# Redesigning a nanobody against a NETI motif-containing protein

The target is a NETI motif-containing protein from Bacilli: MAKKTIWVEMEENETPEQCITRIEQMGYKPIVRKEEPVFQYFNGEITYFRQKVKFKAELLEEKTKNEKNTNIK

The starting nanobody, numbered sequentially along its chain, is: EVQLVESGGGVVQPGGSLRLSCAASGFTFSRSAMYWYRQAAGIERELIASIAVKGYTWYVDSVKGRFTISRDNSENTMYLQMNSLRAEDTGLYYCAASIIRDASLKRYWGQGTLVTVSS

In silico complex, binder last:
Amino acid sequence: MAKKTIWVEMEENETPEQCITRIEQMGYKPIVRKEEPVFQYFNGEITYFRQKVKFKAELLEEKTKNEKNTNIK
Amino acid sequence: EVQLVESGGGVVQPGGSLRLSCAASGFTFSRSAMYWYRQAAGIERELIASIAVKGYTWYVDSVKGRFTISRDNSENTMYLQMNSLRAEDTGLYYCAASIIRDASLKRYWGQGTLVTVSS
Repeated sequence: MAKKTIWVEMEENETPEQCITRIEQMGYKPIVRKEEPVFQYFNGEITYFRQKVKFKAELLEEKTKNEKNTNIK
Repeated sequence: EVQLVESGGGVVQPGGSLRLSCAASGFTFSRSAMYWYRQAAGIERELIASIAVKGYTWYVDSVKGRFTISRDNSENTMYLQMNSLRAEDTGLYYCAASIIRDASLKRYWGQGTLVTVSS
């Protein structure tokens, strides 16, 4: 019952490389990186706060016995 | 309902061994990557070992060759075999899991088990 596609938000104090590793450890492959600005209300103005990074990742399926293992990269 | 319960901590002499266990419930264990972290006094919690869904392992350099992470999916349990323990290995050891909830990836934590390496 594994979800075919998930979205993973990069955590505070996590590098993109660490987030990708966390995704790959679940058996998924990141396929899209999305960055969104986060704004905050400060002193009566909307100001830039930070970037939020998310990865769309897709479940890697096991290759069947009829496929060459070297083609699974 | 997600529960991660560590056990196996205790007091041990330098050079000794301990085996930690993390019993998991409330999620599909075989579909989650699992982790051991440790935290010594005055230091940030540190990732020391991980084991992927497919069984690939990773270790921080300071524990390579001394610690072994493993999992038993039939028992919903992860282990950390710690050999050749040193005083600097003293700390609170946490189990963690990456779990998919609502199409997103979330991390869950146990409460920790204390390991003291002391003469």

All structures and binding outcomes here are computed predictions, and none is measured in an experiment.

## Step 1: S98L and I100V

In the binder's CDR3, S98 rests against target M26, and I100 against target I6, M26 and Y28. What happens with leucine at 98 and valine at 100?

The variant is a better predicted binder and becomes the incumbent. L98 reaches target R22 as well as M26, while V100 meets target K3, I6 and Y28. Leucine probably covers the target helix more fully than serine, though the two changes are not separated here.

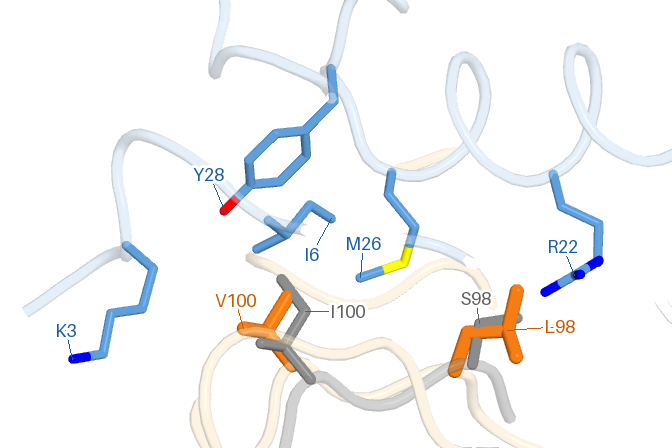
S98L and I100V, with old side chains gray, new ones orange, and target K3, I6, R22, M26 and Y28 blue. Dashes in these pictures mark polar contacts in a single prediction; some don't hold up in repeat predictions, and the text doesn't count them.

## Step 2: S32M and R107E

Binder S32, in CDR1, grazes target M26. R107, in CDR3, forms a salt bridge with target E11 but lies near the positive target R22. How do methionine at 32 and a reversed charge at 107 fare?

They give a far poorer predicted binder with no reliable pose, so the incumbent stays. Glutamate might suit R22, but it would probably repel E11. The bulkier methionine may also contribute.

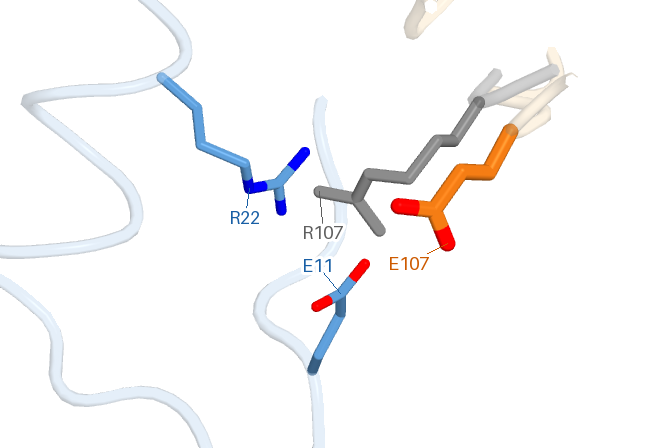
R107E overlaid on the earlier pose, beside target E11 and R22.

## Step 3: A103D

The backbone of A103, in the binder's CDR3, hydrogen-bonds to that of target W7. Does an acidic side chain here make a difference?

Predicted binding is about the same, and the change is not kept. D103 retains the backbone bond and adds packing and a salt bridge with target K3. An exposed charge pair may only just repay the cost of shedding water.

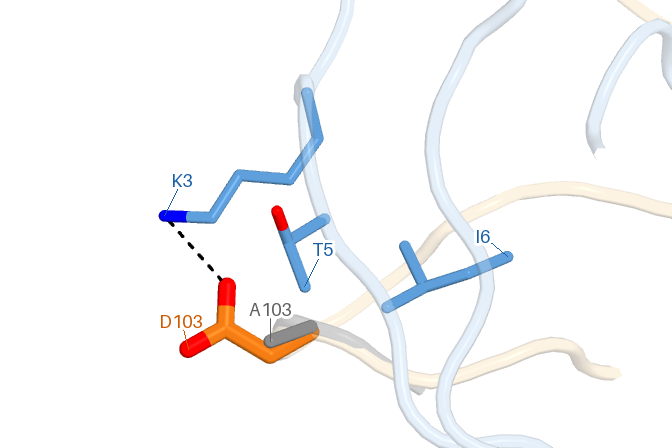
A103D with target K3, T5 and I6.

## Step 4: R31S and A52G

Binder R31, in CDR1, lies against target M1 and A2, while A52, in CDR2, sits on target Q25. What follows from shrinking both?

The result is a much poorer predicted binder and is dropped. The pose shifts, leaving S31 only brushing target M26 and G52 scarcely reaching Q25. Binder Y35 and V100 also lose packing on target Q25 and I6, respectively. Either original side chain may help seat the nanobody.

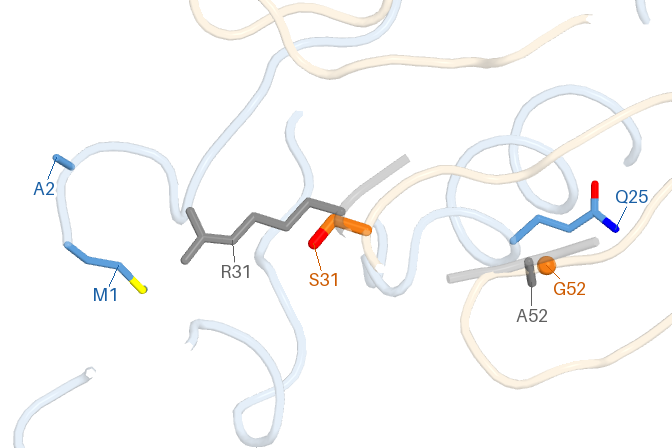
R31S and A52G with target M1, A2 and Q25.

## Step 5: Y35L and V100D

Binder Y35, in CDR1, presses on target Q25 and hydrogen-bonds to it. V100 contacts target K3, I6 and Y28. What do leucine and aspartate do in their places?

This is a far poorer predicted binder than the incumbent, and its placement is uncertain. Leucine cannot supply tyrosine's hydrogen bond, and aspartate brings charge to a largely nonpolar patch, so either could be responsible.

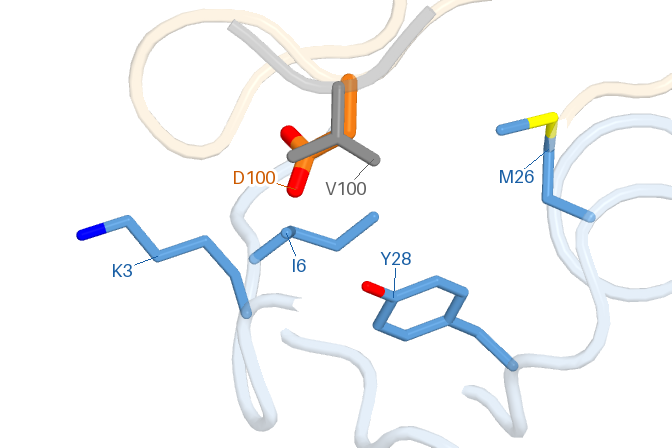
V100D overlaid on the earlier pose, among target K3, I6, M26 and Y28.

## Step 6: S32R and Y35L

Binder S32 has only a glancing contact with target M26, whereas Y35 bonds to target Q25. How does leucine at 35 fare when paired with arginine at 32?

The pair makes a much poorer predicted binder with no dependable pose, and is discarded. Suspicion falls on the missing tyrosine, but crowding at 32 would fit both this result and step 2.

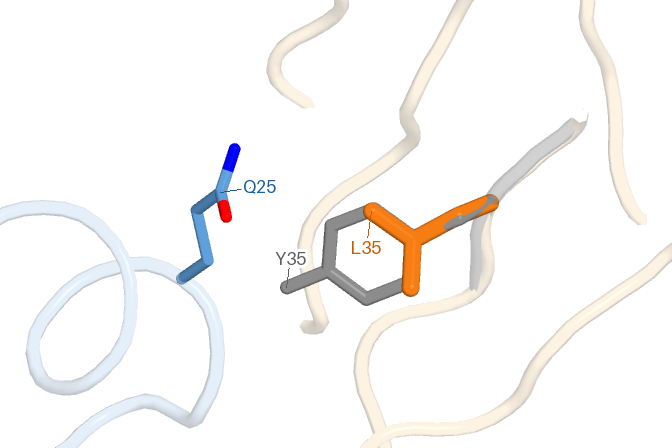
Y35L overlaid on the earlier pose, next to target Q25.

## Step 7: R107P

Binder R107 pairs with target E11, close to target R22. What if it alone changes, to proline?

The variant is a far poorer predicted binder that cannot be placed with confidence, so arginine stays. Proline cannot form the salt bridge and also restricts the backbone, which may distort CDR3.

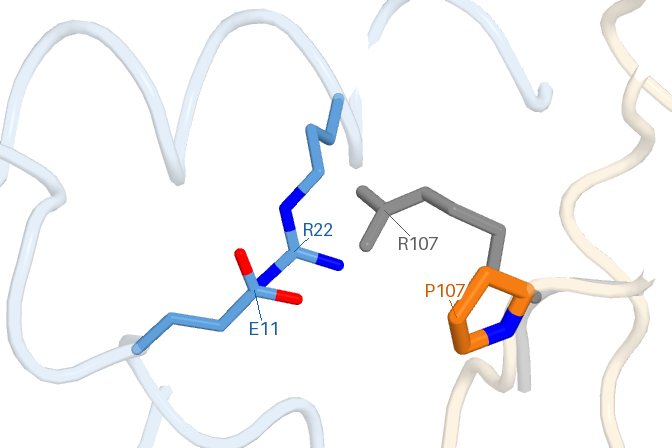
R107P overlaid on the earlier pose, with target E11 and R22.

## Step 8: V53L

V53, in the binder's CDR2, leans on target M26 and shares a backbone hydrogen bond with target Q25. Does leucine's extra carbon matter?

It yields a much poorer predicted binder, and valine is retained. L53 keeps both interactions, so the local contacts do not explain the drop. Binder R31 does lose its packing on target M1 and A2, which may play a part.

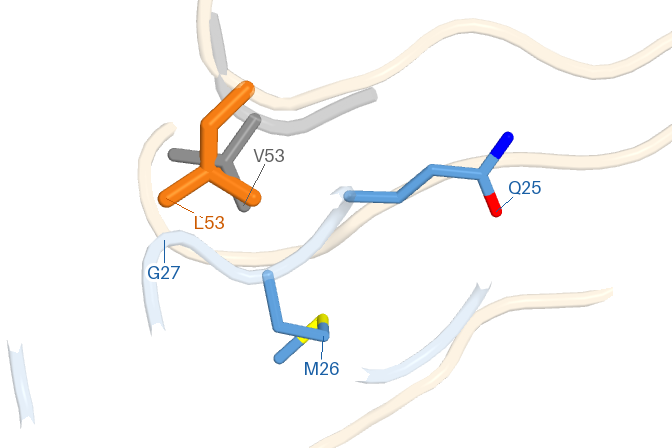
V53L with target Q25, M26 and G27.

## Step 9: A103D and S104T

In the binder's CDR3, A103 bonds to the backbone of target W7, and S104 skims that same residue. What comes of aspartate and threonine together?

The variant is about as good a predicted binder as the incumbent, and neither change is adopted. D103 again bridges to target K3, while T104 hardly reaches W7. One added methyl group seems too little to create useful packing.

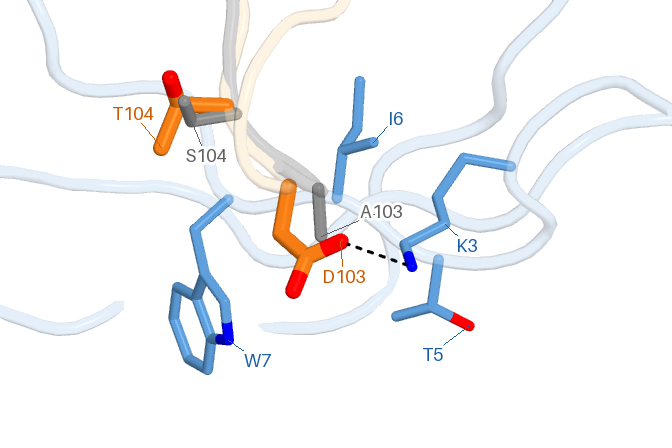
A103D and S104T with target K3, T5, I6 and W7.

## Step 10: A52L

The methyl group of binder A52 sits against target Q25. How does a larger nonpolar side chain do there?

Leucine makes a far poorer predicted binder with no trustworthy pose, so alanine remains. The space against the target helix is probably too tight for it.

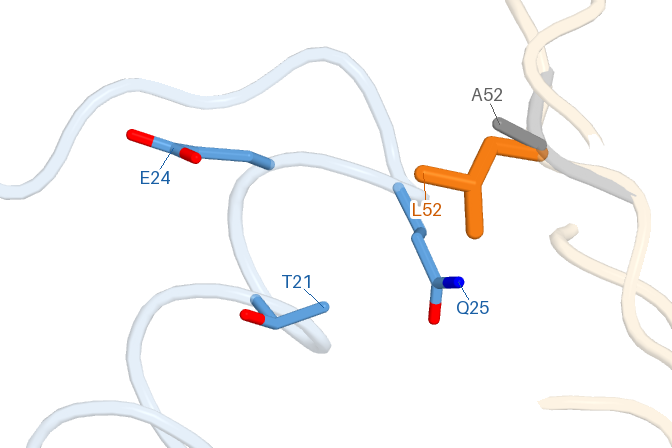
A52L overlaid on the earlier pose, near target T21, E24 and Q25.

## Step 11: S104W

Binder S104 makes only faint contact with target W7. What happens when it becomes a tryptophan too?

This design is a better predicted binder and takes over as the incumbent. W104 packs against W7, and binder L105 gains a backbone hydrogen bond to it, although binder V100 loses its packing on target Y28. The broad ring likely provides surface that serine and threonine lack, settling CDR3 along the target strand.

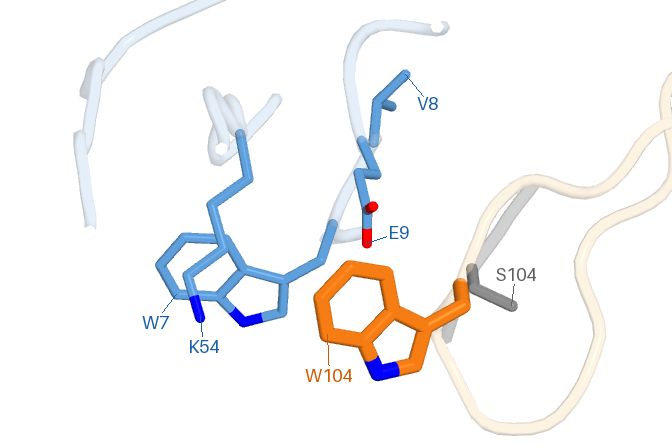
S104W with target W7, V8, E9 and K54.

## Step 12: L98D and W104S

Binder L98 covers target R22 and M26, and W104 lies on target W7. What is the effect of aspartate at 98 with serine at 104?

A much poorer predicted binder results, and the incumbent stands. D98 touches M26 but forms no salt bridge with R22, and S104 only grazes W7. Binder L105 loses its bond to W7, and R107 its bridge to target E11. Besides undoing step 11, the pair probably puts charge where nonpolar packing fits better.

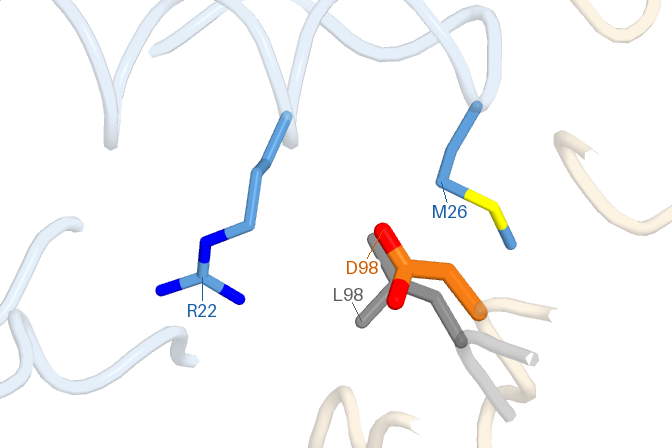
L98D with target R22 and M26.

## Step 13: W104S and R107K

Binder W104 rests on target W7, while R107 pairs with target E11. How do serine at 104 and a still positive lysine at 107 compare?

They make a far poorer predicted binder and are set aside. The nanobody adopts a different pose, in which neither residue holds a consistent contact. Charge alone may not replace arginine's reach and bonding geometry, though the missing tryptophan clouds that inference.

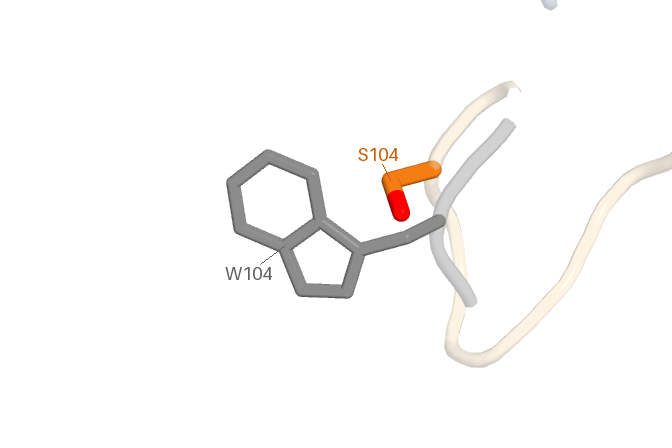
W104S, with the old binder overlaid on the new pose and no target residue near enough to draw.

## Step 14: L98S and W104S

Binder L98 contacts target R22 and M26, and W104 contacts target W7. What if both return to serine?

The variant is a much poorer predicted binder, so both larger residues stay. S98 keeps M26 but loses R22, and S104 scarcely meets W7, although binder V100 regains target Y28. The loss looks larger than the gain in step 11, suggesting that L98 matters in its own right.

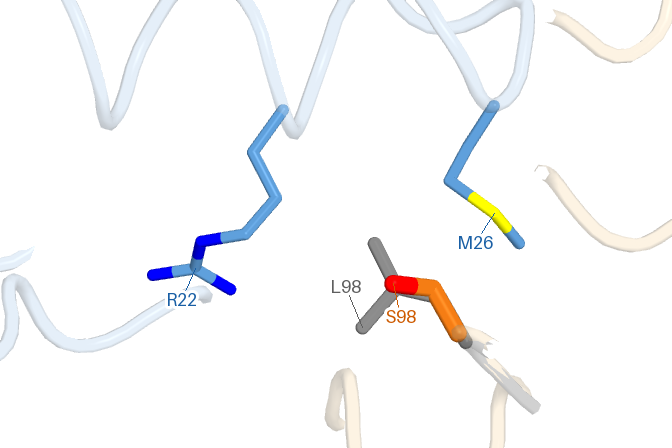
L98S, with the old binder overlaid on the new pose, beside target R22 and M26.

## Step 15: I99V

I99, in the binder's CDR3, has no lasting contact with the target. Does trimming it to valine alter anything?

Predicted binding is essentially unchanged, and the incumbent keeps isoleucine. V99 does not engage the target either, which probably explains why this conservative change matters so little.

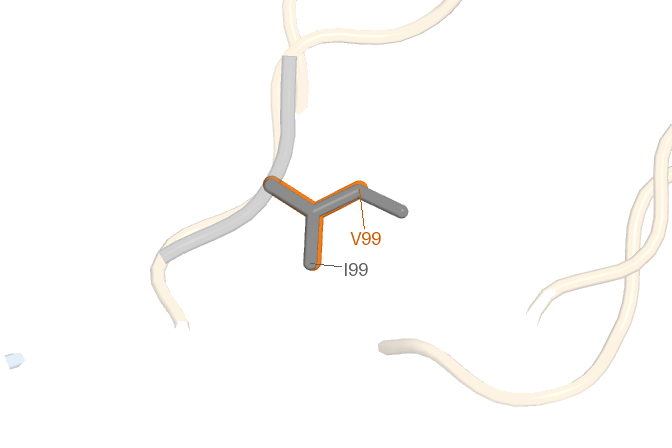
I99V, with no target residue near enough to draw.

## Step 16: A52Q and R107H

Binder A52 abuts target Q25, and R107 bridges to target E11. Where do glutamine and histidine leave the design?

It is a far poorer predicted binder with an uncertain pose, and both changes are dropped. Glutamine may crowd position 52, while the shorter, mostly neutral histidine is unlikely to preserve the salt bridge.

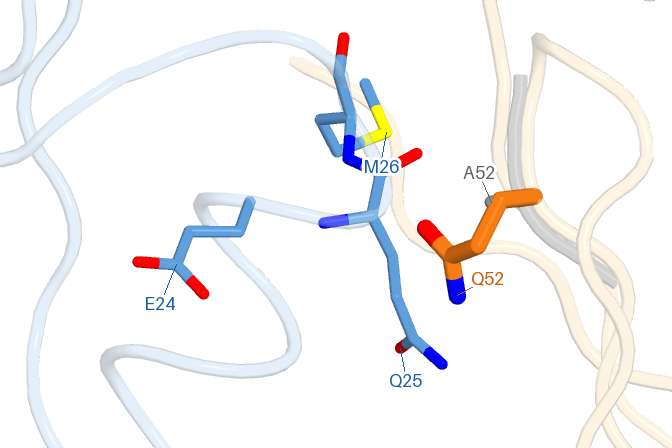
A52Q overlaid on the earlier pose, with target E24, Q25 and M26.

## The resulting design and what the target wants

The best design carries S98L, I100V and S104W. It is a far better predicted binder than the start, with a confidently modelled interface.

Its sequence is: EVQLVESGGGVVQPGGSLRLSCAASGFTFSRSAMYWYRQAAGIERELIASIAVKGYTWYVDSVKGRFTISRDNSENTMYLQMNSLRAEDTGLYYCAALIVRDAWLKRYWGQGTLVTVSS

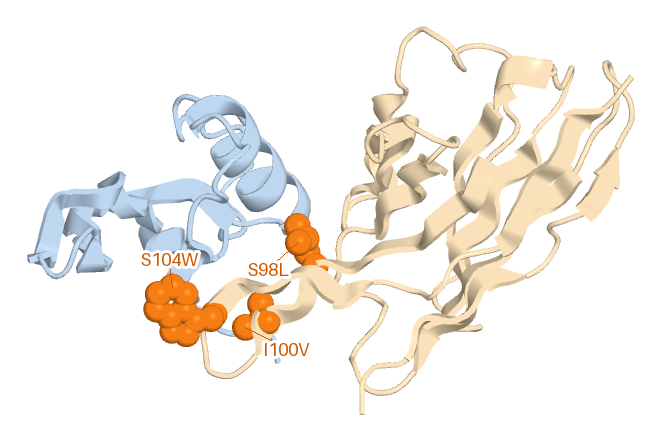
The final complex, with the target pale blue, the binder pale orange, and the side chains from S98L, I100V and S104W as orange spheres.

The predictions favor a binder that holds both the target's helix, at R22, Q25 and M26, and its strand from I6 to V8. On the helix, binder Y35 and S50 hydrogen-bond to Q25, compact A33, A52 and V53 fit closely, and nonpolar L98 spans R22 and M26.

Along the strand, they favor a large aromatic residue at binder position 104 against target W7, flanked by backbone bonds from A103 and L105. Nonpolar V100 and L105 cover target I6 and V8. Two binder arginines complete the interface, R107 pairing with target E11 and R31 holding target M1 and A2.

Single changes argue against leucine at binder positions 52 and 53 and proline at 107. Paired changes warn, less firmly, against aspartate at 98 or 100, bulk at 32, shrinking R31 or A52, and replacing Y35 or R107. An extra salt bridge to target K3 brings no clear benefit, whereas both predicted gains come with added packing.